Side-chain swaps in a minibinder against an AraC/XylS-type protein

The target was an HTH AraC/XylS-type domain-containing protein from Hyphomicrobiales, or possibly one domain of it. The site was a patch of beta strands and their neighbouring loops.

Target sequence: MSDKTVPPNDREPTSVERRRWPRMSQDPLGEDEVEKAVLTSLRFGTEILPPIQQFAAWREHMAILMDSRLPNNVNPEDGFVVQQAVWNLGGMLLLQQTVPAFSYERSPDAVRFSPIDHWQITVLRAGRTWTGVNGRVAQNEPGMIEIRSLGHPFSGRALATESISLIVPVDLFADRGSLPAASNNVVLGGHRAKLLIDLMSSVEANLDRFTQDDLPRIKDRLRKMVFDAVTPLVDRDDGNDQISQIGLMTRARRFISSNLASPDLTPDALARELATSRTRLYELFETSGGVANYIRRRRLSAAHAMLADPSDTRKVAEVGLAIGFDSAANFSRAFTQQFGYSPSNIRKQSSEDYMYPDRQTGKKPKVTFESLLQTLGLF

Starting minibinder, 68 residues: SEFDQPAVFRIFALYDEDMSGDLTEDEFKKAKKWLTVYVHSKSPNPEKYTDEVMEKLAKEYAEMYKNS

In silico complex, binder last:
């Protein structure tokens, strides 16, 4: 079976030669021992769509993170062939992407109304990016690592790229202190960046071979190497305050997650549980617009997962009540405001396109790129 | 100048979509806006950088970027 030049395309040689990442290719499933491989990928690609529809599909797929725009000299009719694979390592995501040139923006409003505040660490195999935050522009290129907070606005552009990214929840670093705020919008080189790049490449090469026992060790090593790469950015004068604040944030998030459906979960109850003030809670959740807004967004994300689960047969109103809303009307309005579609629409759209079963036991909910991002760091 | 030139050039590179070193009028307006934020964050006297001063400064840096 020859290379996958899917269309004979005389406009642009943008054909994807393979639908799978080549470094993971082995004998088709027959060589792998069944009980050893636990990871599957969630895949997205545009090559099967008519060229004029390809960019719009990408823009919609990525809308949870950013608004996307074609370069000025590129028409939608030229096509926009993308390949993306998302690997859920359990509390951390690894993304493989091949994307044509485009521009992107995560606006202040997008951040304010999103529960997504993860760190993204990106290594380019090819291409170049420019990403701006508050007037400072970082340039990423092969041999470097870029560190970006999804909890802060950014604007940028990319040439055609091939990349590997880690998406890491903020609370993964709580036991070692937070990543410093100075880590946002930074591009690092040198031997620490080289070591992290090498580890990420090794993990990528073995994604189809990891067992359940491998995952905690790989995640812990990735976490440690990310933290070590940014260690020179730590402000020694603020270390104790930063550690105290991260510990409080981690406890807050854990309590919220454990009590998400409880009607007793209020900002006042959280402040009492954590032995802190409403003012300090607001400061901890300032990026989210306050702790009450954070709780509401987390509840809506949980409700989204319930409604997308084909095995969950509860009515929309019952889901809203189950997750702590006091009326179905308030639930439906808040849900639609957050997701752009009604709770009833998610039930209608519960067909599987790019989803593979989770190897975890229990129910097998529908998984999307959006739901992976929204539920990362809930445990 | 008193501003870090590589940092300024990255602002222009963000909007130089064809990598020609020449920005269109729309690209220049966007780069000037970002440069203004950068300059105001670095200057002890941001009020001295009025729109007229920034237009002139941005044109000077755009020319240096083109020739770099």
């Amino acid at each position: 079976m020859s290379d996958k030049t899917v269309p004979p395309n005389d406009r642009e040689p943008t054909s994807v030669e393979r639908r799978r990442w080549p470094r993971m290719s082995q004998d088709p499933l027959g060589e792998d021992e069944v009980e050893k491989a636990v990871l599957t990928s969630l895949r997205f690609g545009t090559e099967i769509l008519p060229p004029i529809q390809q960019f719009a599909a990408w823009r919609e797929h990525m809308a949870i993170l950013m608004d996307s725009r074609l370069p000025n000299n590129v028409n939608p009719e030229d096509g926009f062939v993308v390949q993306q694979a998302v690997w859920n390592l359990g509390g951390m995501l690894l993304l493989q992407q091949t994307v044509p040139a485009f521009s992107y923006e995560r606006s202040p409003d997008a951040v304010r109304f999103s529960p997504i505040d993860h760190w993204q660490i990106t290594v380019l195999r090819a291409g170049r990016t420019w990403t701006g935050v508050n007037g400072r522009v970082a340039q990423n290129e092969p041999g470097m690592i870029e560190i970006r907070s999804l909890g802060h606005p950014f604007s940028g552009r990319a040439l055609a790229t091939e990349s590997i990214s880690l998406i890491v929840p903020v609370d993964l670093f709580a036991d070692r202190g937070s990543l410093p705020a100075a880590s946002n919008n930074v591009v690092l080189g040198g031997h620490r960046a080289k070591l992290l790049i090498d580890l990420m490449s090794s993990v990528e090469a073995n994604l189809d071979r990891f067992t359940q026992d491998d995952l905690p060790r790989i995640k812990d090593r990735l976490r440690k190497m990310v933290f070590d790469a940014v260690t020179p950015l730590v402000d020694r004068d603020d270390g104790n305050d930063q550690i105290s604040q991260i510990g409080l944030m981690t406890r807050a998030r854990r309590f919220i997650s454990s009590n998400l459906a409880s009607p007793d979960l209020t900002p006042d109850a959280l402040a009492r549980e954590l032995a802190t003030s409403r003012t300090r809670l607001y400061e901890l959740f300032e990026t989210s617009g306050g702790v009450a807004n954070y709780i509401r967004r987390r509840r809506l994300s949980a409700a989204h997962a319930m409604l997308a689960d084909p095995s969950d047969t509860r009515k929309v109103a019952e889901v809203g009540l189950a997750i702590g809303f006091d009326s179905a009307a308030n639930f439906s309005r808040a849900f639609t405001q957050q997701f752009g579609y009604s709770p009833s629409n998610i039930r209608k759209q519960s067909s599987e396109d790019y989803m593979y079963p989770d190897r975890q036991t229990g129910k097998k909910p529908k998984v999307t790129f959006e739901s992976l991002l929204q539920t990362l760091g809930l445990f | 100048s008193e501003f870090d030139q590589p940092a300024v050039f990255r602002i222009f590179a963000l909007y130089d979509e064809d990598m020609s070193g020449d920005l269109t009028e729309d690209e220049f307006k966007k780069a000037k806006k970002w440069l203004t934020v950068y300059v105001h964050s670095k200057s002890p006297n941001p009020e001295k950088y009025t729109d007229e001063v920034m237009e002139k400064l941005a044109k000077e840096y755009a020319e240096m970027y083109k020739n770099s």

All structures and outcomes here were computed predictions, and none was tested by experiment.

At the start, the binder's first helix laid R10, I11, A13 and L14 against the target strands around W130, V137 and R157. The following binder loop contributed D16, E17 and M19, and the second helix brought W34, V37 and Y38 to the target turn around N134 and G135. Each mutant was compared with the parent, meaning the best design up to that point.

The first mutant, D16E+E17T, changed the binder loop. The D16 backbone had hydrogen-bonded to target R157, while E17 had formed a salt bridge with target R69 and a hydrogen bond to the backbone of target N72. Once both swaps were in the sequence, predicted affinity was far lower. The mutant could not be placed reliably on the target. Threonine lacks glutamate's charge and reach, and replacing aspartate may have reshaped the loop, so either swap could have been responsible.

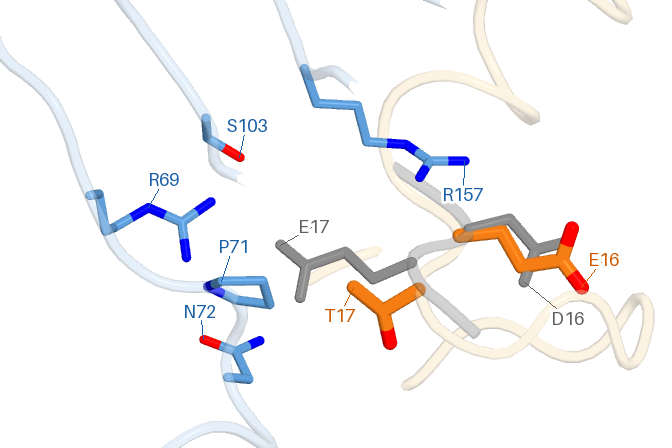
D16E+E17T overlaid on the parent's pose near target R69, N72 and R157, with old side chains gray, new ones orange and target residues blue. Here and below, any dashes link polar atoms that lie close in one sampled model; the text counts only contacts that most of the models share.

In M19E+V37T, the loop methionine had rested on target W130, and the second-helix valine on target N134 and G135. With these swaps introduced, the computed verdict for binding was improvement, and this mutant became the parent. E19 formed a salt bridge with target R157, and T37 kept valine's contacts. Either the new charge pair or a more polar side chain beside the polar turn could have helped.

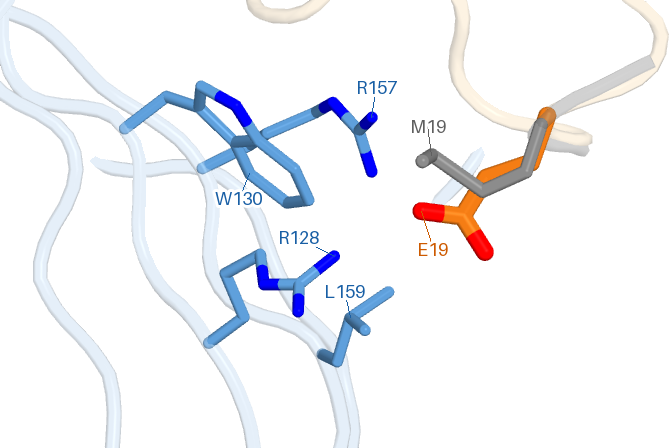
M19E beside target R128, W130, R157 and L159.

L14W enlarged a first-helix leucine that had nestled against target W130, V137 and G156, its backbone hydrogen-bonded to target R157. Modelled affinity was greatly diminished versus the parent. No dependable binding arrangement emerged, probably because the rigid indole was too bulky for the space over the strands.

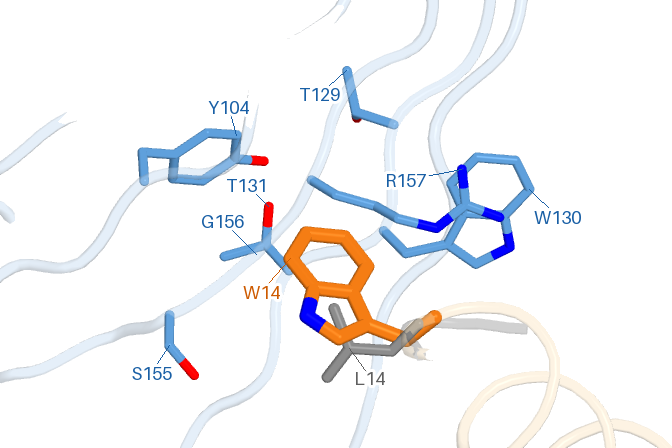
L14W overlaid on the parent's pose among target W130, T131, G156 and R157.

E19T replaced the glutamate that had paired with target R157. Applied to this binder, the swap was predicted to be about neutral for binding, and the parent kept E19. T19 only grazed target R157 and L159. The salt bridge therefore seemed dispensable, suggesting that the earlier gain had come from V37T or from removing methionine.

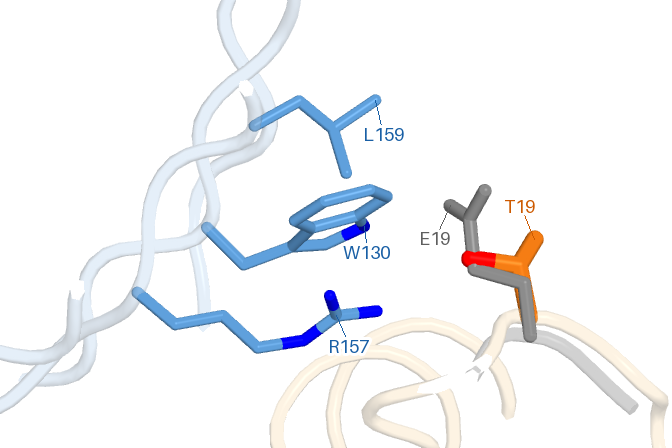
E19T near target W130, R157 and L159.

A13P+E19F altered the same salt bridge along with A13, which had touched target W130 and hydrogen-bonded through its backbone to target R157. When we introduced the pair, what we saw was looser predicted binding. The binder's position became uncertain. Proline may have distorted the first helix, although phenylalanine could also have contributed.

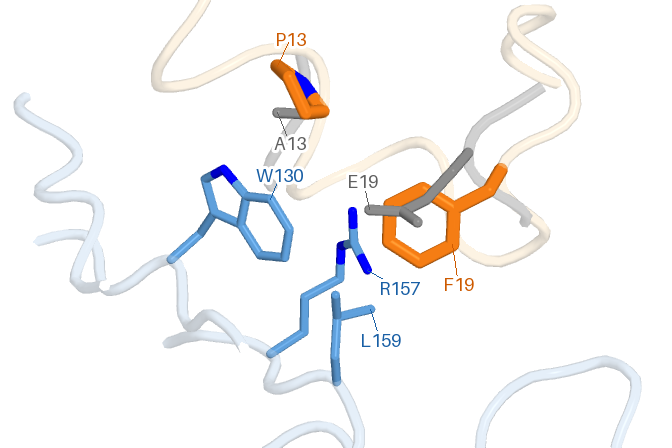
A13P+E19F overlaid on the parent's pose beside target W130, R157 and L159.

In R10N+E17L, the old arginine had lain along target V137 and Q139 and hydrogen-bonded to the V137 backbone, while E17 had bonded to the backbone of target N72. Once these swaps were in place, expected affinity was much lower. No trustworthy complex was obtained. Asparagine was probably too short to stand in for arginine, and a leucine side chain cannot hydrogen-bond, so both polar anchors may have gone at once.

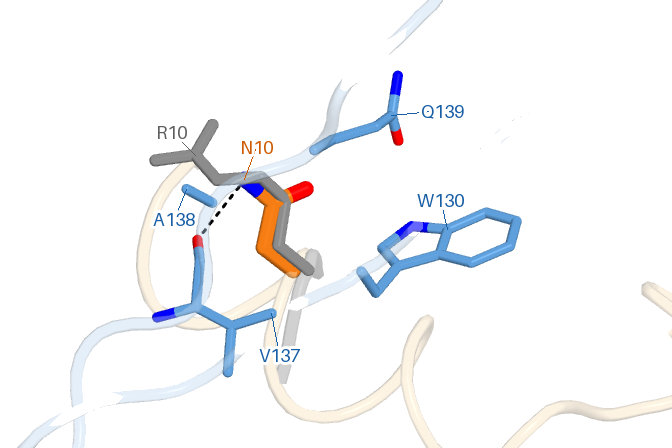
R10N near target W130, V137, A138 and Q139.

A13G+Y38L removed the methyl group that had met target W130 and replaced a second-helix tyrosine that had only brushed target G135. The modelled verdict for binding was severe impairment. The mutant found no well-defined position. Glycine could have cost both packing and helix stability, but its effect was not separated from that of losing tyrosine.

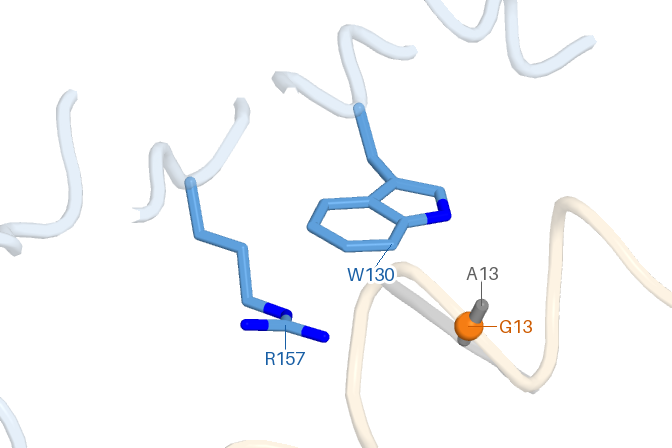
A13G beside target W130 and R157.

R10K+A13M changed the arginine lying along target V137 and Q139 and the alanine against target W130. Computed affinity was diminished relative to the parent. K10 still lay against both target residues but lost the hydrogen bond to the V137 backbone, while M13 kept alanine's contacts. The missing bond was a plausible cause, suggesting that positive charge alone was not enough, though methionine's bulk may also have mattered.

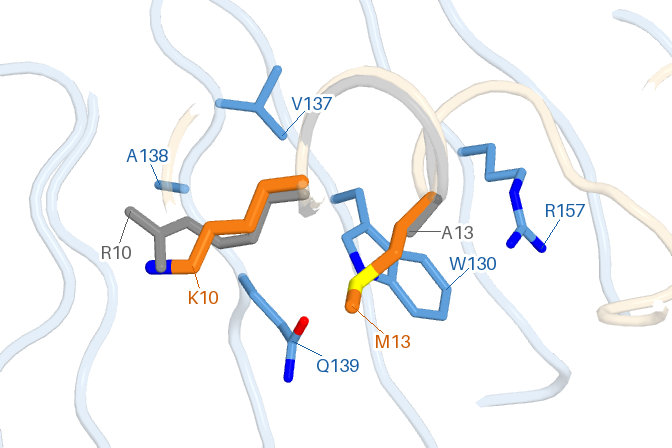
R10K+A13M with target W130, V137, Q139 and R157.

A13I+L14W enlarged adjacent binder residues that had both touched target W130 and made backbone hydrogen bonds to target R157. Applied to the parent, the pair was predicted to be highly detrimental to binding. Its placement was unreliable. L14W had done similar damage alone, so little could be inferred about isoleucine.

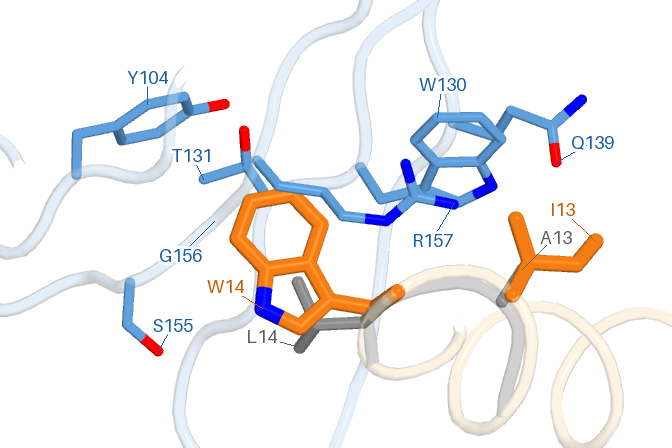
A13I+L14W overlaid on the parent's pose near target W130, Q139, G156 and R157.

L14N+K29S replaced the leucine over target W130, V137 and G156, plus a second-helix lysine with no lasting target contact. When we introduced both, the prediction showed much looser binding. No clear binding mode remained. A short polar amide in place of a nonpolar contact seemed the likelier cause, although serine might also have weakened the second helix.

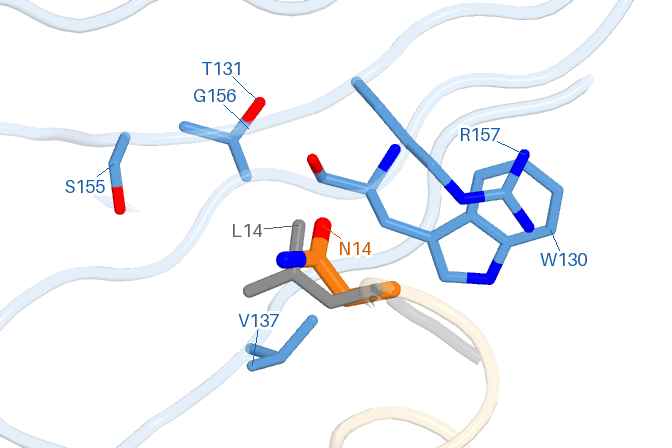
L14N overlaid on the parent's pose among target W130, V137, G156 and R157.

R10F+E17K exchanged the side chains that had hydrogen-bonded to the target backbone at V137 and N72, respectively. Once the pair was in the sequence, modelled affinity was far lower. The binder could not be positioned with confidence. Phenylalanine cannot supply arginine's hydrogen bond, and lysine reversed the charge near target R69, so either might explain the loss.

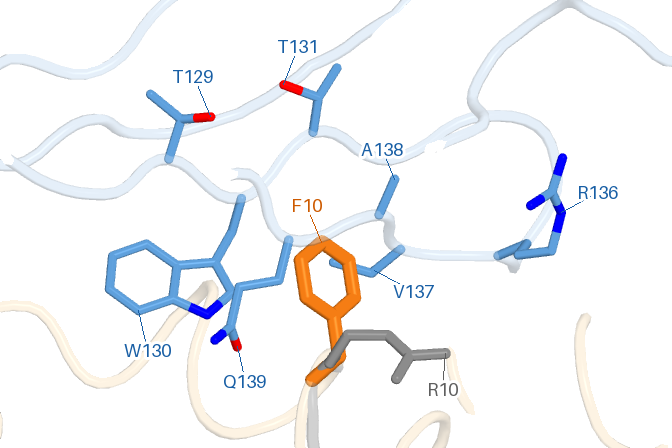
R10F overlaid on the parent's pose beside target W130, V137 and Q139.

In A13W+E17D, the alanine had sat against target W130 and the glutamate had reached the backbone of target N72. With both introduced, the predicted verdict for binding was a large impairment. There was no reliable structure to inspect. Tryptophan may have crowded target W130, and the shorter aspartate may have fallen short of target N72.

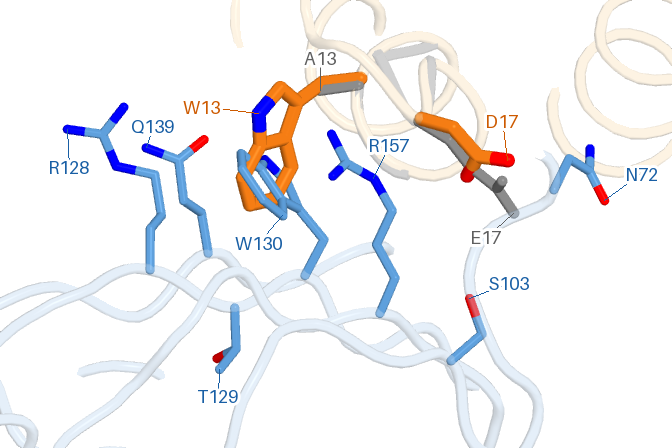
A13W+E17D overlaid on the parent's pose near target N72, W130 and R157.

L14M changed only the leucine lying against target W130, V137 and G156. Predicted affinity improved over the parent, and the swap was carried forward with M19E+V37T. M14 kept those contacts and the backbone hydrogen bond to target R157, and also reached target T131 and G132. Its flexible, unbranched, nonpolar chain probably followed the strand surface further than leucine could, without tryptophan's bulk or asparagine's polarity.

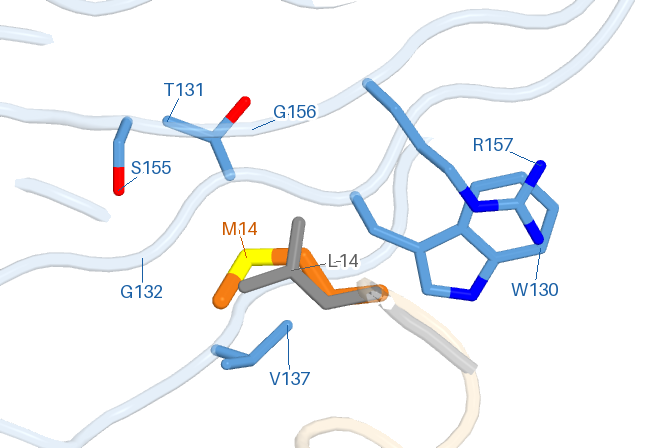
L14M among target W130, T131, G132, V137 and G156.

In E19G+T37N, the new parent's E19 had paired with target R157 and touched target L159, while T37 had rested on target N134 and G135. Applied to this binder, the swaps were predicted to be strongly detrimental to binding. G19 made no persistent contact, and N37 merely skimmed target G135. Since threonine had been tolerated at position 19, a floppier loop or poorer packing at position 37 seemed a better explanation than the lost charge.

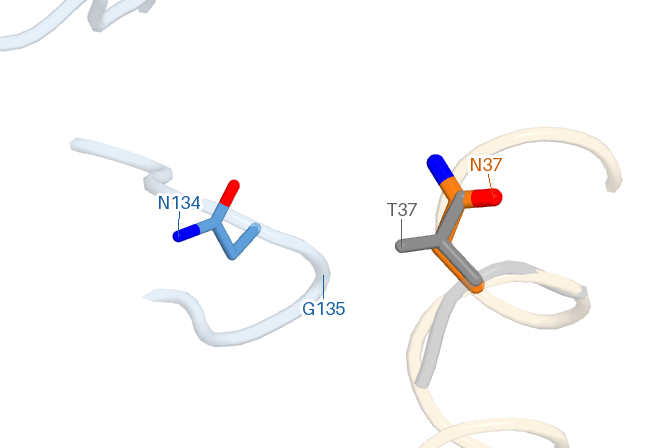
T37N beside target N134 and G135.

M14W+E19K replaced the methionine spanning target W130, T131, G132, V137 and G156, and the glutamate paired with target R157. When we introduced them, what we saw was far looser modelled binding. The complex was poorly defined. Tryptophan probably overfilled position 14 again, and lysine may have added repulsion from target R157.

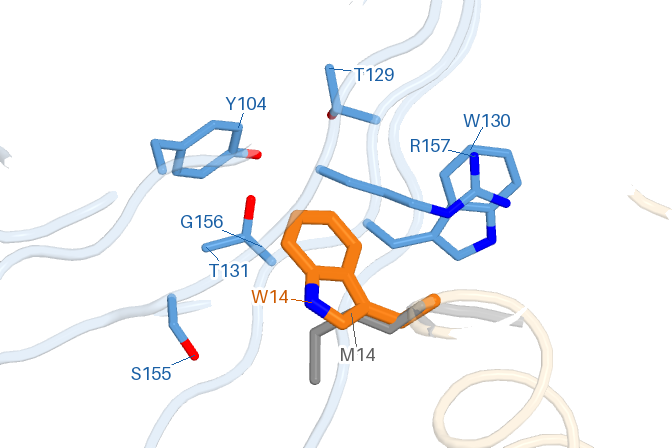
M14W overlaid on the parent's pose among target W130, T131, G156 and R157.

In Y15F+K42D, the first-helix tyrosine had lightly touched target S155 and R157, and the second-helix lysine had sat near target R136, also positively charged. Once both swaps were in the sequence, predicted affinity was higher, and both were kept. D42 formed a salt bridge with target R136, while F15 only grazed target R157. Elsewhere, binder Y38 gained contact with target R136, and binder W34 lost contact with target N134. Turning repulsion into attraction was a plausible reason, but neither swap was tried alone.

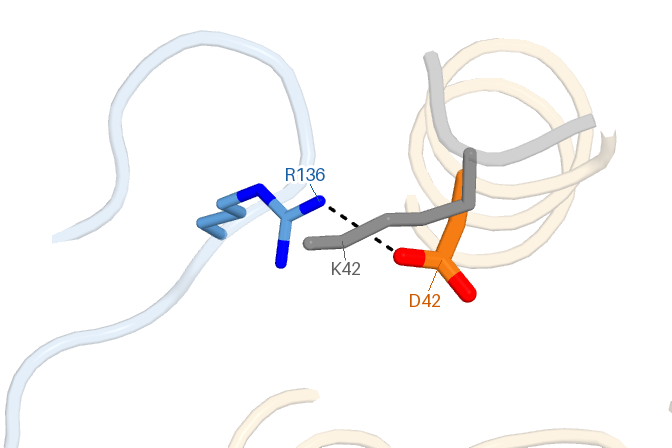
K42D beside target R136.

The best design overall was L14M+Y15F+M19E+V37T+K42D. It was predicted to bind far better than the starting design, with a confidently modelled interface.

Final sequence: SEFDQPAVFRIFAMFDEDESGDLTEDEFKKAKKWLTTYVHSDSPNPEKYTDEVMEKLAKEYAEMYKNS

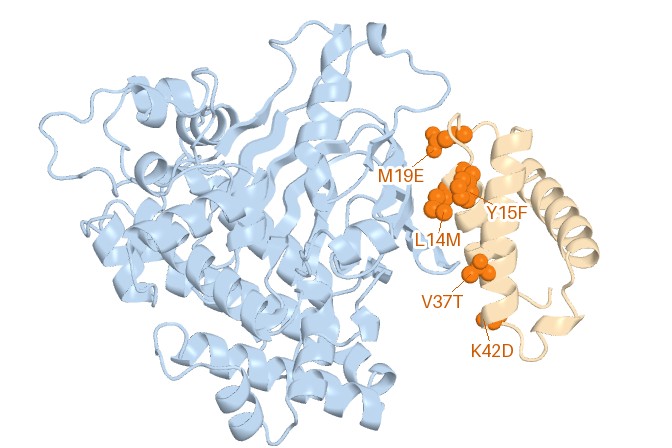
The whole final complex, with the target pale blue, the binder pale orange and the side chains that differ from the start as orange spheres.

For this target, the predictions favored a closely fitting first helix over target W130 and V137. The clearest preference was for a flexible nonpolar side chain at binder position 14, where methionine outdid leucine. Around it, the best design kept a small alanine at 13, isoleucine at 11 against target V137, and arginine at 10 to hydrogen-bond with the target backbone. The backbones of binder residues 13, 14 and 16 held target R157, and glutamate at 17 reached target N72. Binder position 19 accepted glutamate or threonine, and in the final complex E19 lay against target L159 without its salt bridge.

On the second helix, the predictions favored a design with aromatic W34 and Y38 and the small, branched T37 around target G135, and an acid at 42 facing target R136. They argued most directly against tryptophan at binder position 14. With less certainty, because these swaps came in pairs, they also argued against asparagine at 14 or 37, proline, glycine or large residues at 13, glycine at 19, and replacing R10, D16 or E17.